Scientist: The target is a GGDEF domain protein from Candidatus Symbiobacter mobilis: MYGALMLLDLDHFKPLNDQYGHAVGDLLLIEVADRLRASVREVDTVARLGGDEFVVTLASLHEDAATSVGQARTIADKILDALSRPYMLTPDMRAPQCIQHHCSASIGVAVFSVAPTACV

The starting binder is a nanobody, numbered sequentially: QVQLQESGGGLVQAGGSLRLSCAASGSSGRLIFMGWYRQAPGKQRELLASILIDGTTNYADSVKDRFTISRDNAKNTVYLQINSLKPEDTAVYYCNSIDLYGRFDPGEYWGQGTQVTVSS

Structure prediction before any mutation:
Amino acid sequence: MYGALMLLDLDHFKPLNDQYGHAVGDLLLIEVADRLRASVREVDTVARLGGDEFVVTLASLHEDAATSVGQARTIADKILDALSRPYMLTPDMRAPQCIQHHCSASIGVAVFSVAPTACV
Amino acid sequence: QVQLQESGGGLVQAGGSLRLSCAASGSSGRLIFMGWYRQAPGKQRELLASILIDGTTNYADSVKDRFTISRDNAKNTVYLQINSLKPEDTAVYYCNSIDLYGRFDPGEYWGQGTQVTVSS
Repeated sequence: MYGALMLLDLDHFKPLNDQYGHAVGDLLLIEVADRLRASVREVDTVARLGGDEFVVTLASLHEDAATSVGQARTIADKILDALSRPYMLTPDMRAPQCIQHHCSASIGVAVFSVAPTACV
Repeated sequence: QVQLQESGGGLVQAGGSLRLSCAASGSSGRLIFMGWYRQAPGKQRELLASILIDGTTNYADSVKDRFTISRDNAKNTVYLQINSLKPEDTAVYYCNSIDLYGRFDPGEYWGQGTQVTVSS
């Protein structure tokens, strides 16, 4: 049985913070996390390591390593598509304007073995 | 490239304990997975325990009440505490890691192994 781990890094996050401040950057990070959670199953996890880095852990994929790699790549493509959609960031809920932002992510994917469960 | 060096093996009486260490060195980006395997003579190598970069652990059912995996990120070292040792735990114990260089190219690495011998 194989799981997968994905390490994500948002492209150009520092320039967003520099232009609009950390409050706007925080809004982006919240929306990214929401999109990541929407792209995976309930048993999968999304965690932030810090800054603009996220970890997605896929709990179990397949017994075959090559099949598991394919499944992980399909999910990674789904994630990249979801993260590519425009972001509408509103720094103050009463503000009449919002900031439209586009970003991409860099994603690394690796599969790993899950320790065998003893037959009962 | 990542190099793994196991230590802490040896001869121990049944019921005793050992702490195995695996130090990772080299040009590593992120050690996303670190694991311990063992191989007894005439048997297939088996995954005993693993720990992911986010701290998530996984154990084989046969050892989960006796073995504990941990990692020290500052030292890039993974440990396996092995308690209540039995003669059937006699094997060569191997450290394994998955590194994600530049987030896009995972590499899998193995140590040379450390012998654990449990006398009755």

Where do they meet?

Colleague: Every structure and outcome here comes from computation, not experiment. The nanobody covers a largely hydrophobic patch of target strands, including L5, L7, A110 and F112, and reaches the loop from V114 to A118. Each mutant is compared with the parent, the best design so far.

Scientist: What about L to E at position 52 with I to D at 53, in CDR2?

Colleague: That is predicted to bind far more weakly, with no reliable pose. Both original side chains touch target L5, and binder L52 also meets target T57 and F112. Burying carboxylates there is probably costly.

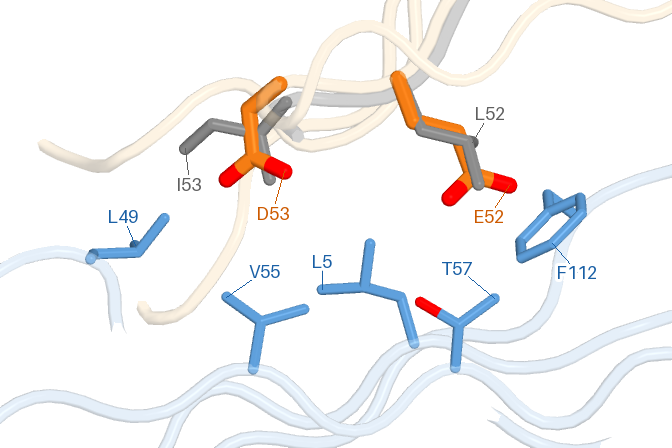
L to E at 52 and I to D at 53 on the parent's pose near target L5, T57 and F112, with old side chains gray, new ones orange and target residues blue. Here and below, any dashes link polar atoms that lie close in one sampled model; some don't hold up in repeat predictions, and the text doesn't count them.

Scientist: And F to L at position 33, in CDR1?

Colleague: It ranks worse. Leucine still touches target F112, but the pose shifts. Binder L100 gains contacts, while binder R30 loses target L7 and framework L47 loses target S113 and A115. The ring may help seat the nanobody.

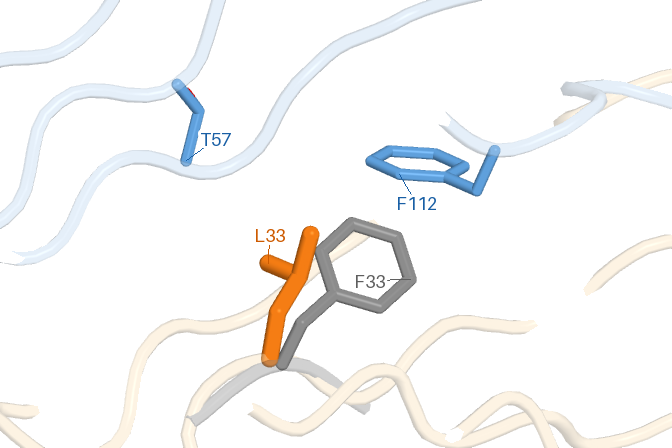
F to L at 33 near target T57 and F112, with the parent laid onto the new pose.

Scientist: L to G at position 52, plus L to S at 100 in CDR3?

Colleague: The prediction puts it far behind, without a credible complex. Binder L100 lies against target L7 and G108, so both swaps strip hydrophobic bulk from the interface. Their effects can't be separated.

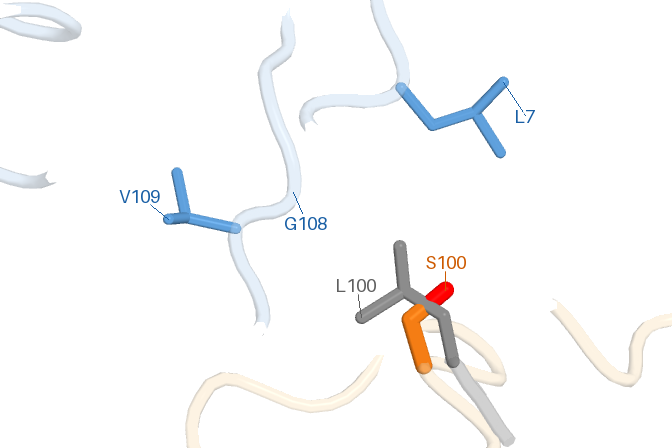
L to S at 100 on the parent's pose, near target L7, G108 and V109.

Scientist: How does I to Y at position 32 fare with P to W at 106?

Colleague: Much worse in the ranking, and its placement is uncertain. Binder I32 rests on target L5, and binder P106 on target A110. Either bulky ring might crowd these contacts.

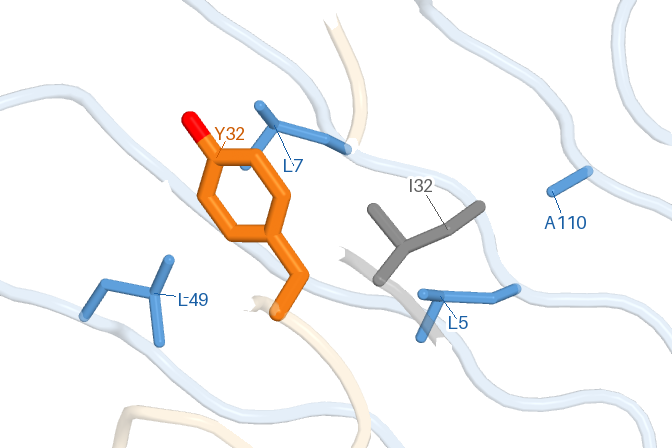
I to Y at 32, near target L5, L7 and A110.

Scientist: N to F at position 58 with R to A at 103?

Colleague: Predicted binding is far weaker, with no dependable pose. Binder N58 hydrogen-bonds to the backbone of target A115, while binder R103 touches target L7 and forms salt bridges with target D9 and E53. Neither new side chain can make those polar bonds.

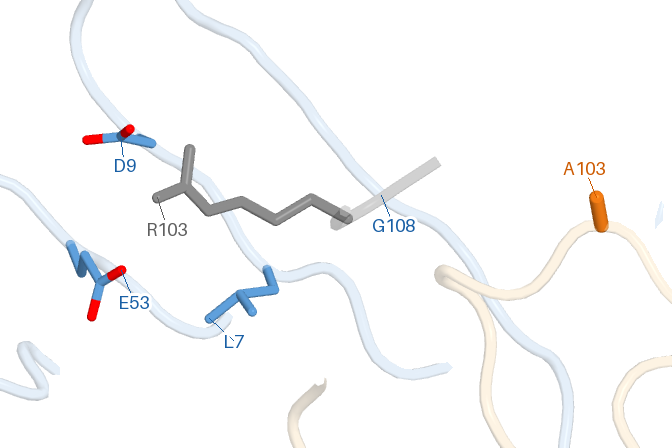
R to A at 103 on the parent's pose, near target L7, D9 and E53.

Scientist: What does L to I at position 52 do?

Colleague: It comes out behind in the prediction. Isoleucine keeps target L5 and T57 but loses F112. It has leucine's size but branches nearer the backbone, so shape seems to matter.

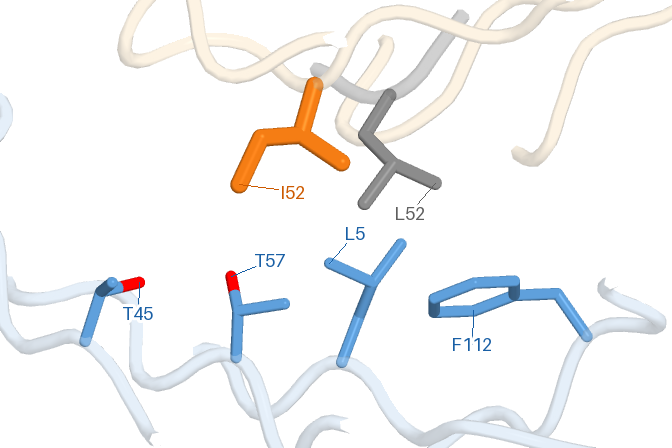
L to I at 52, near target L5, T57 and F112.

Scientist: I to F at position 98 and F to Y at 104?

Colleague: Together they rank far worse, leaving the pose unresolved. Binder I98 sits against target F112, where a ring may not fit, while binder F104 only grazes target I107. Either swap could be responsible.

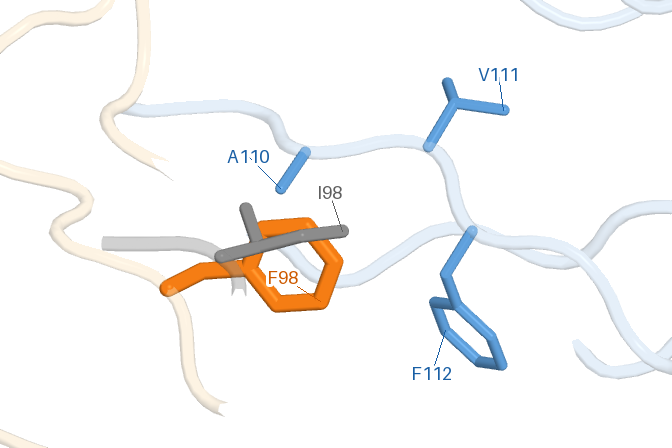
I to F at 98, near target A110, V111 and F112.

Scientist: Suppose we swap F to Y at position 33.

Colleague: That is predicted to bind much more weakly, and no convincing complex emerges. The only addition is a hydroxyl, which may lack room or a partner near target F112.

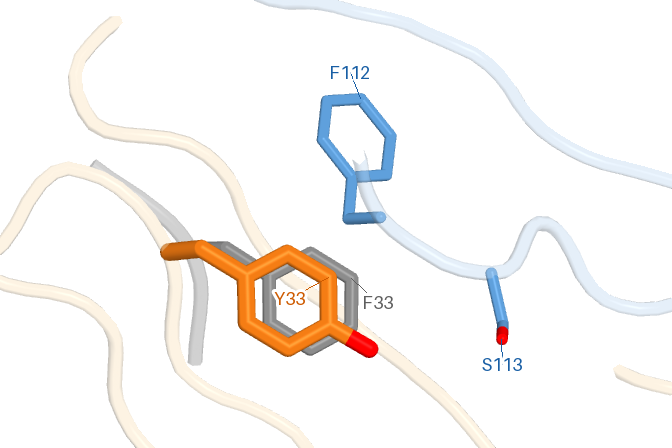
F to Y at 33, near target F112 and S113.

Scientist: And R to Y at position 103?

Colleague: This mutant comes out ahead in the prediction and becomes the parent. Arginine's salt bridges go; tyrosine instead lies against target I107 and hydrogen-bonds to D77 on a target helix. Binder L100 gains target V109, and binder F104 gains target V69 and A72. CDR3 apparently benefits from engaging the helix.

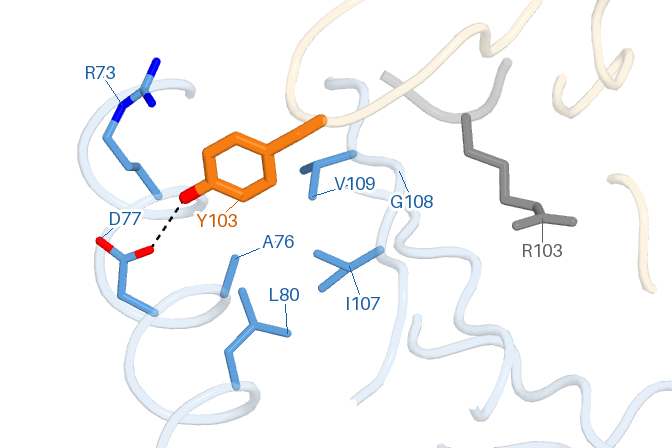
R to Y at 103 near target D77 and I107, with the previous parent laid onto the new pose.

Scientist: From that parent, L to V at position 52?

Colleague: It ranks far worse, with no trustworthy pose. Binder L52 now touches target L5 and F112, and valine is probably too short to bridge them.

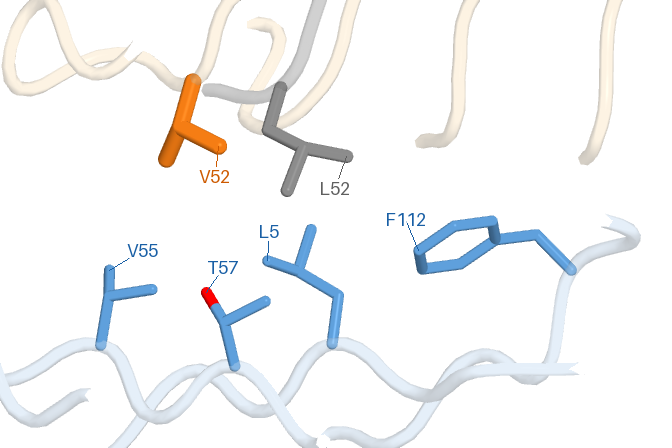
L to V at 52, near target L5, T57 and F112.

Scientist: Y to L at position 103?

Colleague: The prediction drops it far behind and cannot place it reliably. Leucine could offer hydrophobic contact to target I107, but has neither the ring nor the hydroxyl for target D77, so hydrophobicity alone seems insufficient.

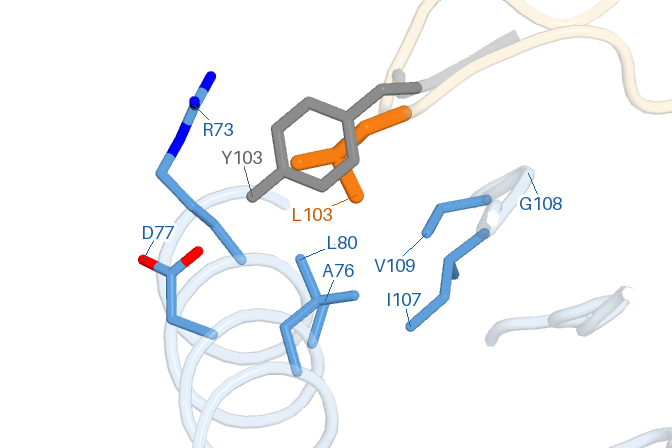
Y to L at 103, near target R73, D77 and I107.

Scientist: What about P to T at position 106 with E to D at 108?

Colleague: The pair is predicted to bind more tightly, and both carry forward. Threonine keeps proline's contact with target A110, and neither acid at 108 touches the target consistently. Binder I32 gains target A110, and binder F104 forms a backbone-to-backbone hydrogen bond with target V109. Losing proline might let CDR3 settle against that strand, though neither swap is assessed alone.

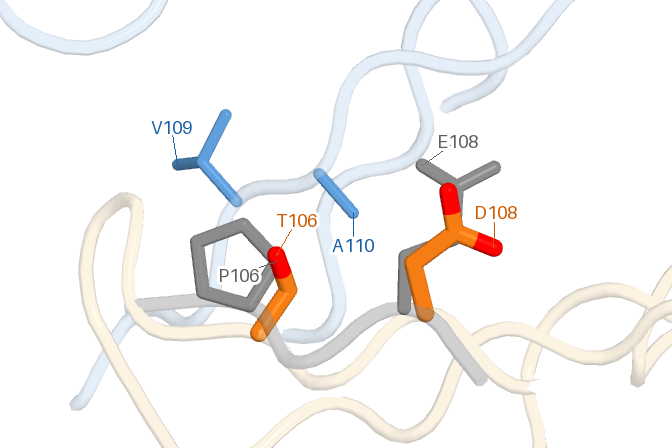
P to T at 106 and E to D at 108, with target V109 and A110.

Scientist: L to M at position 52?

Colleague: Much weaker binding is predicted, with no settled pose. Methionine is hydrophobic too, but its flexible, unbranched chain may fit between target L5 and F112 less snugly.

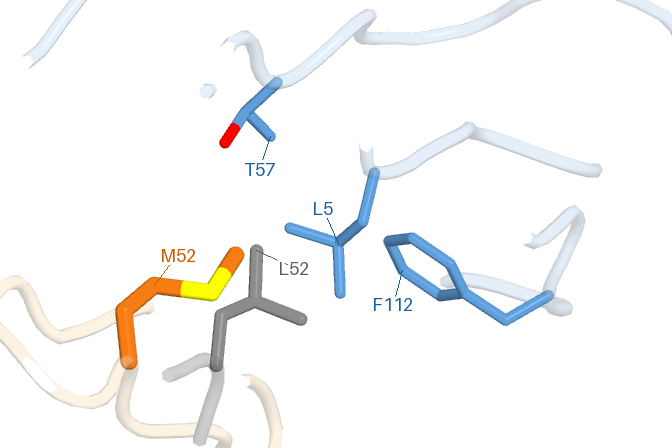
L to M at 52, near target L5, T57 and F112.

Scientist: How does F to L at position 33 do in this parent?

Colleague: It ranks far worse. Leucine touches target L5 as well as F112, and binder I32 and Y103 gain contacts. But binder N58 loses its hydrogen bond to target A115, and binder L47 and D61 lose target S113 and T117 respectively. Again, the ring seems to support the hold on that loop.

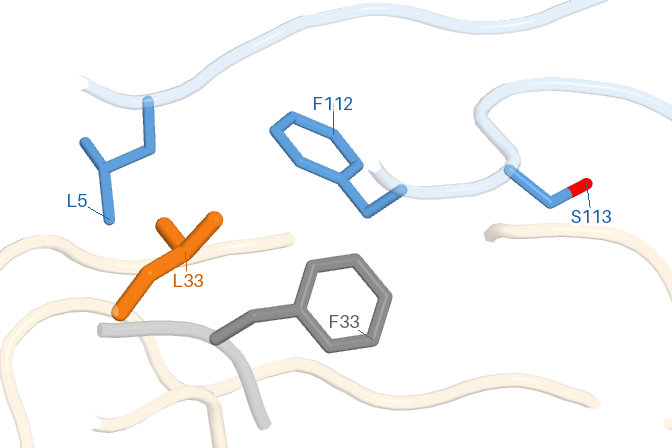
F to L at 33, near target L5, F112 and S113.

Scientist: L to Q at position 52 with F to N at 104?

Colleague: That falls far behind in the prediction, without a believable pose. Binder F104 now nestles among target V69, A72, R73 and V109. Both swaps put polar amides into largely hydrophobic surroundings, a likely cost.

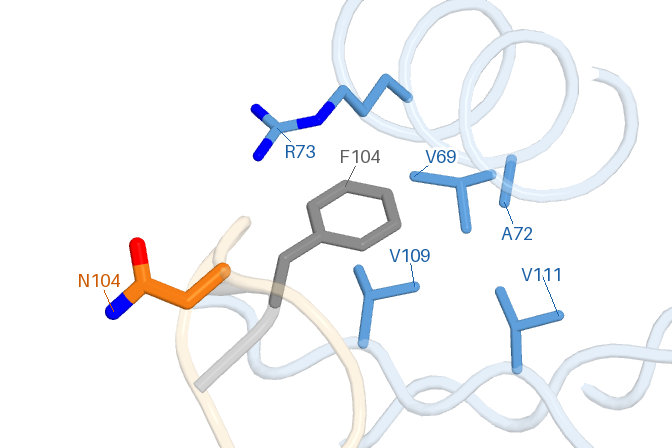
F to N at 104, near target V69, A72, R73 and V109.

Scientist: D to G at position 54, in CDR2?

Colleague: It is predicted to bind far more weakly. Aspartate only brushes target A47, L49, V55 and T57, and glycine just L49. Other contacts reshuffle, with binder F33 and L100 gaining target L5, and binder R30 losing target L7. These changes don't explain so large a drop; glycine may loosen the loop.

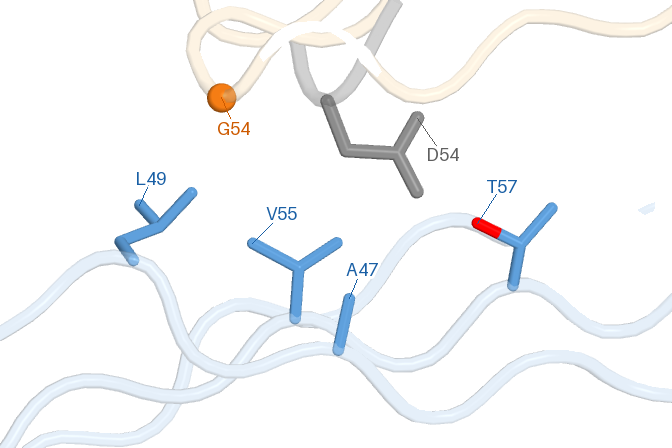
D to G at 54, near target A47, L49, V55 and T57.

Scientist: F to L at position 33 with D to Y at 105?

Colleague: The mutant ranks much worse, and its pose is unclear. Binder D105 only skims target V109. The swap at 33, against target F112, is already costly alone, so tyrosine's effect is unknown.

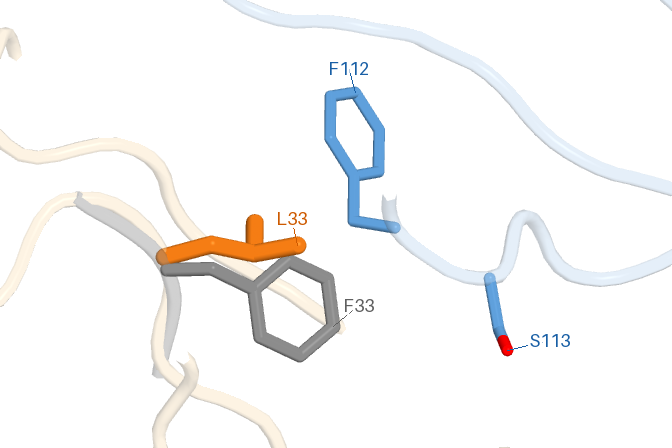
F to L at 33 on the parent's pose, near target F112 and S113.

Scientist: Which design is best overall?

Colleague: The one with R to Y at 103, P to T at 106 and E to D at 108. It ranks far better than the start, with a moderately confident predicted interface: QVQLQESGGGLVQAGGSLRLSCAASGSSGRLIFMGWYRQAPGKQRELLASILIDGTTNYADSVKDRFTISRDNAKNTVYLQINSLKPEDTAVYYCNSIDLYGYFDTGDYWGQGTQVTVSS

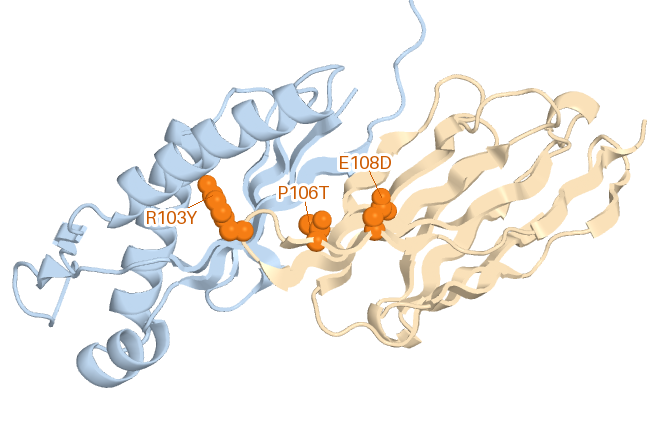
The whole final complex, with the target pale blue, the binder pale orange and side chains that differ from the start as orange spheres.

Scientist: So what does this target want from a binder?

Colleague: The predictions favor closely fitted hydrophobic side chains over the target's strands, especially leucine at binder position 52 and phenylalanine at 33, both against target F112. Toward the target's helix, they favor tyrosine at 103, bonded to target D77. Binder F104 sits alongside, pairing its backbone with target V109, as does binder G102. Threonine at 106 is favored together with aspartate at 108.

Binder I32, I98 and L100 add hydrophobic contact, binder R30 forms a salt bridge with target E53, and binder L47, N58 and D61 hold the target's loop, though none is swapped alone. The predictions argue against glycine at 54, against even conservative swaps at 33 and 52 and, less certainly, against added charge, polarity or bulk on the hydrophobic patch.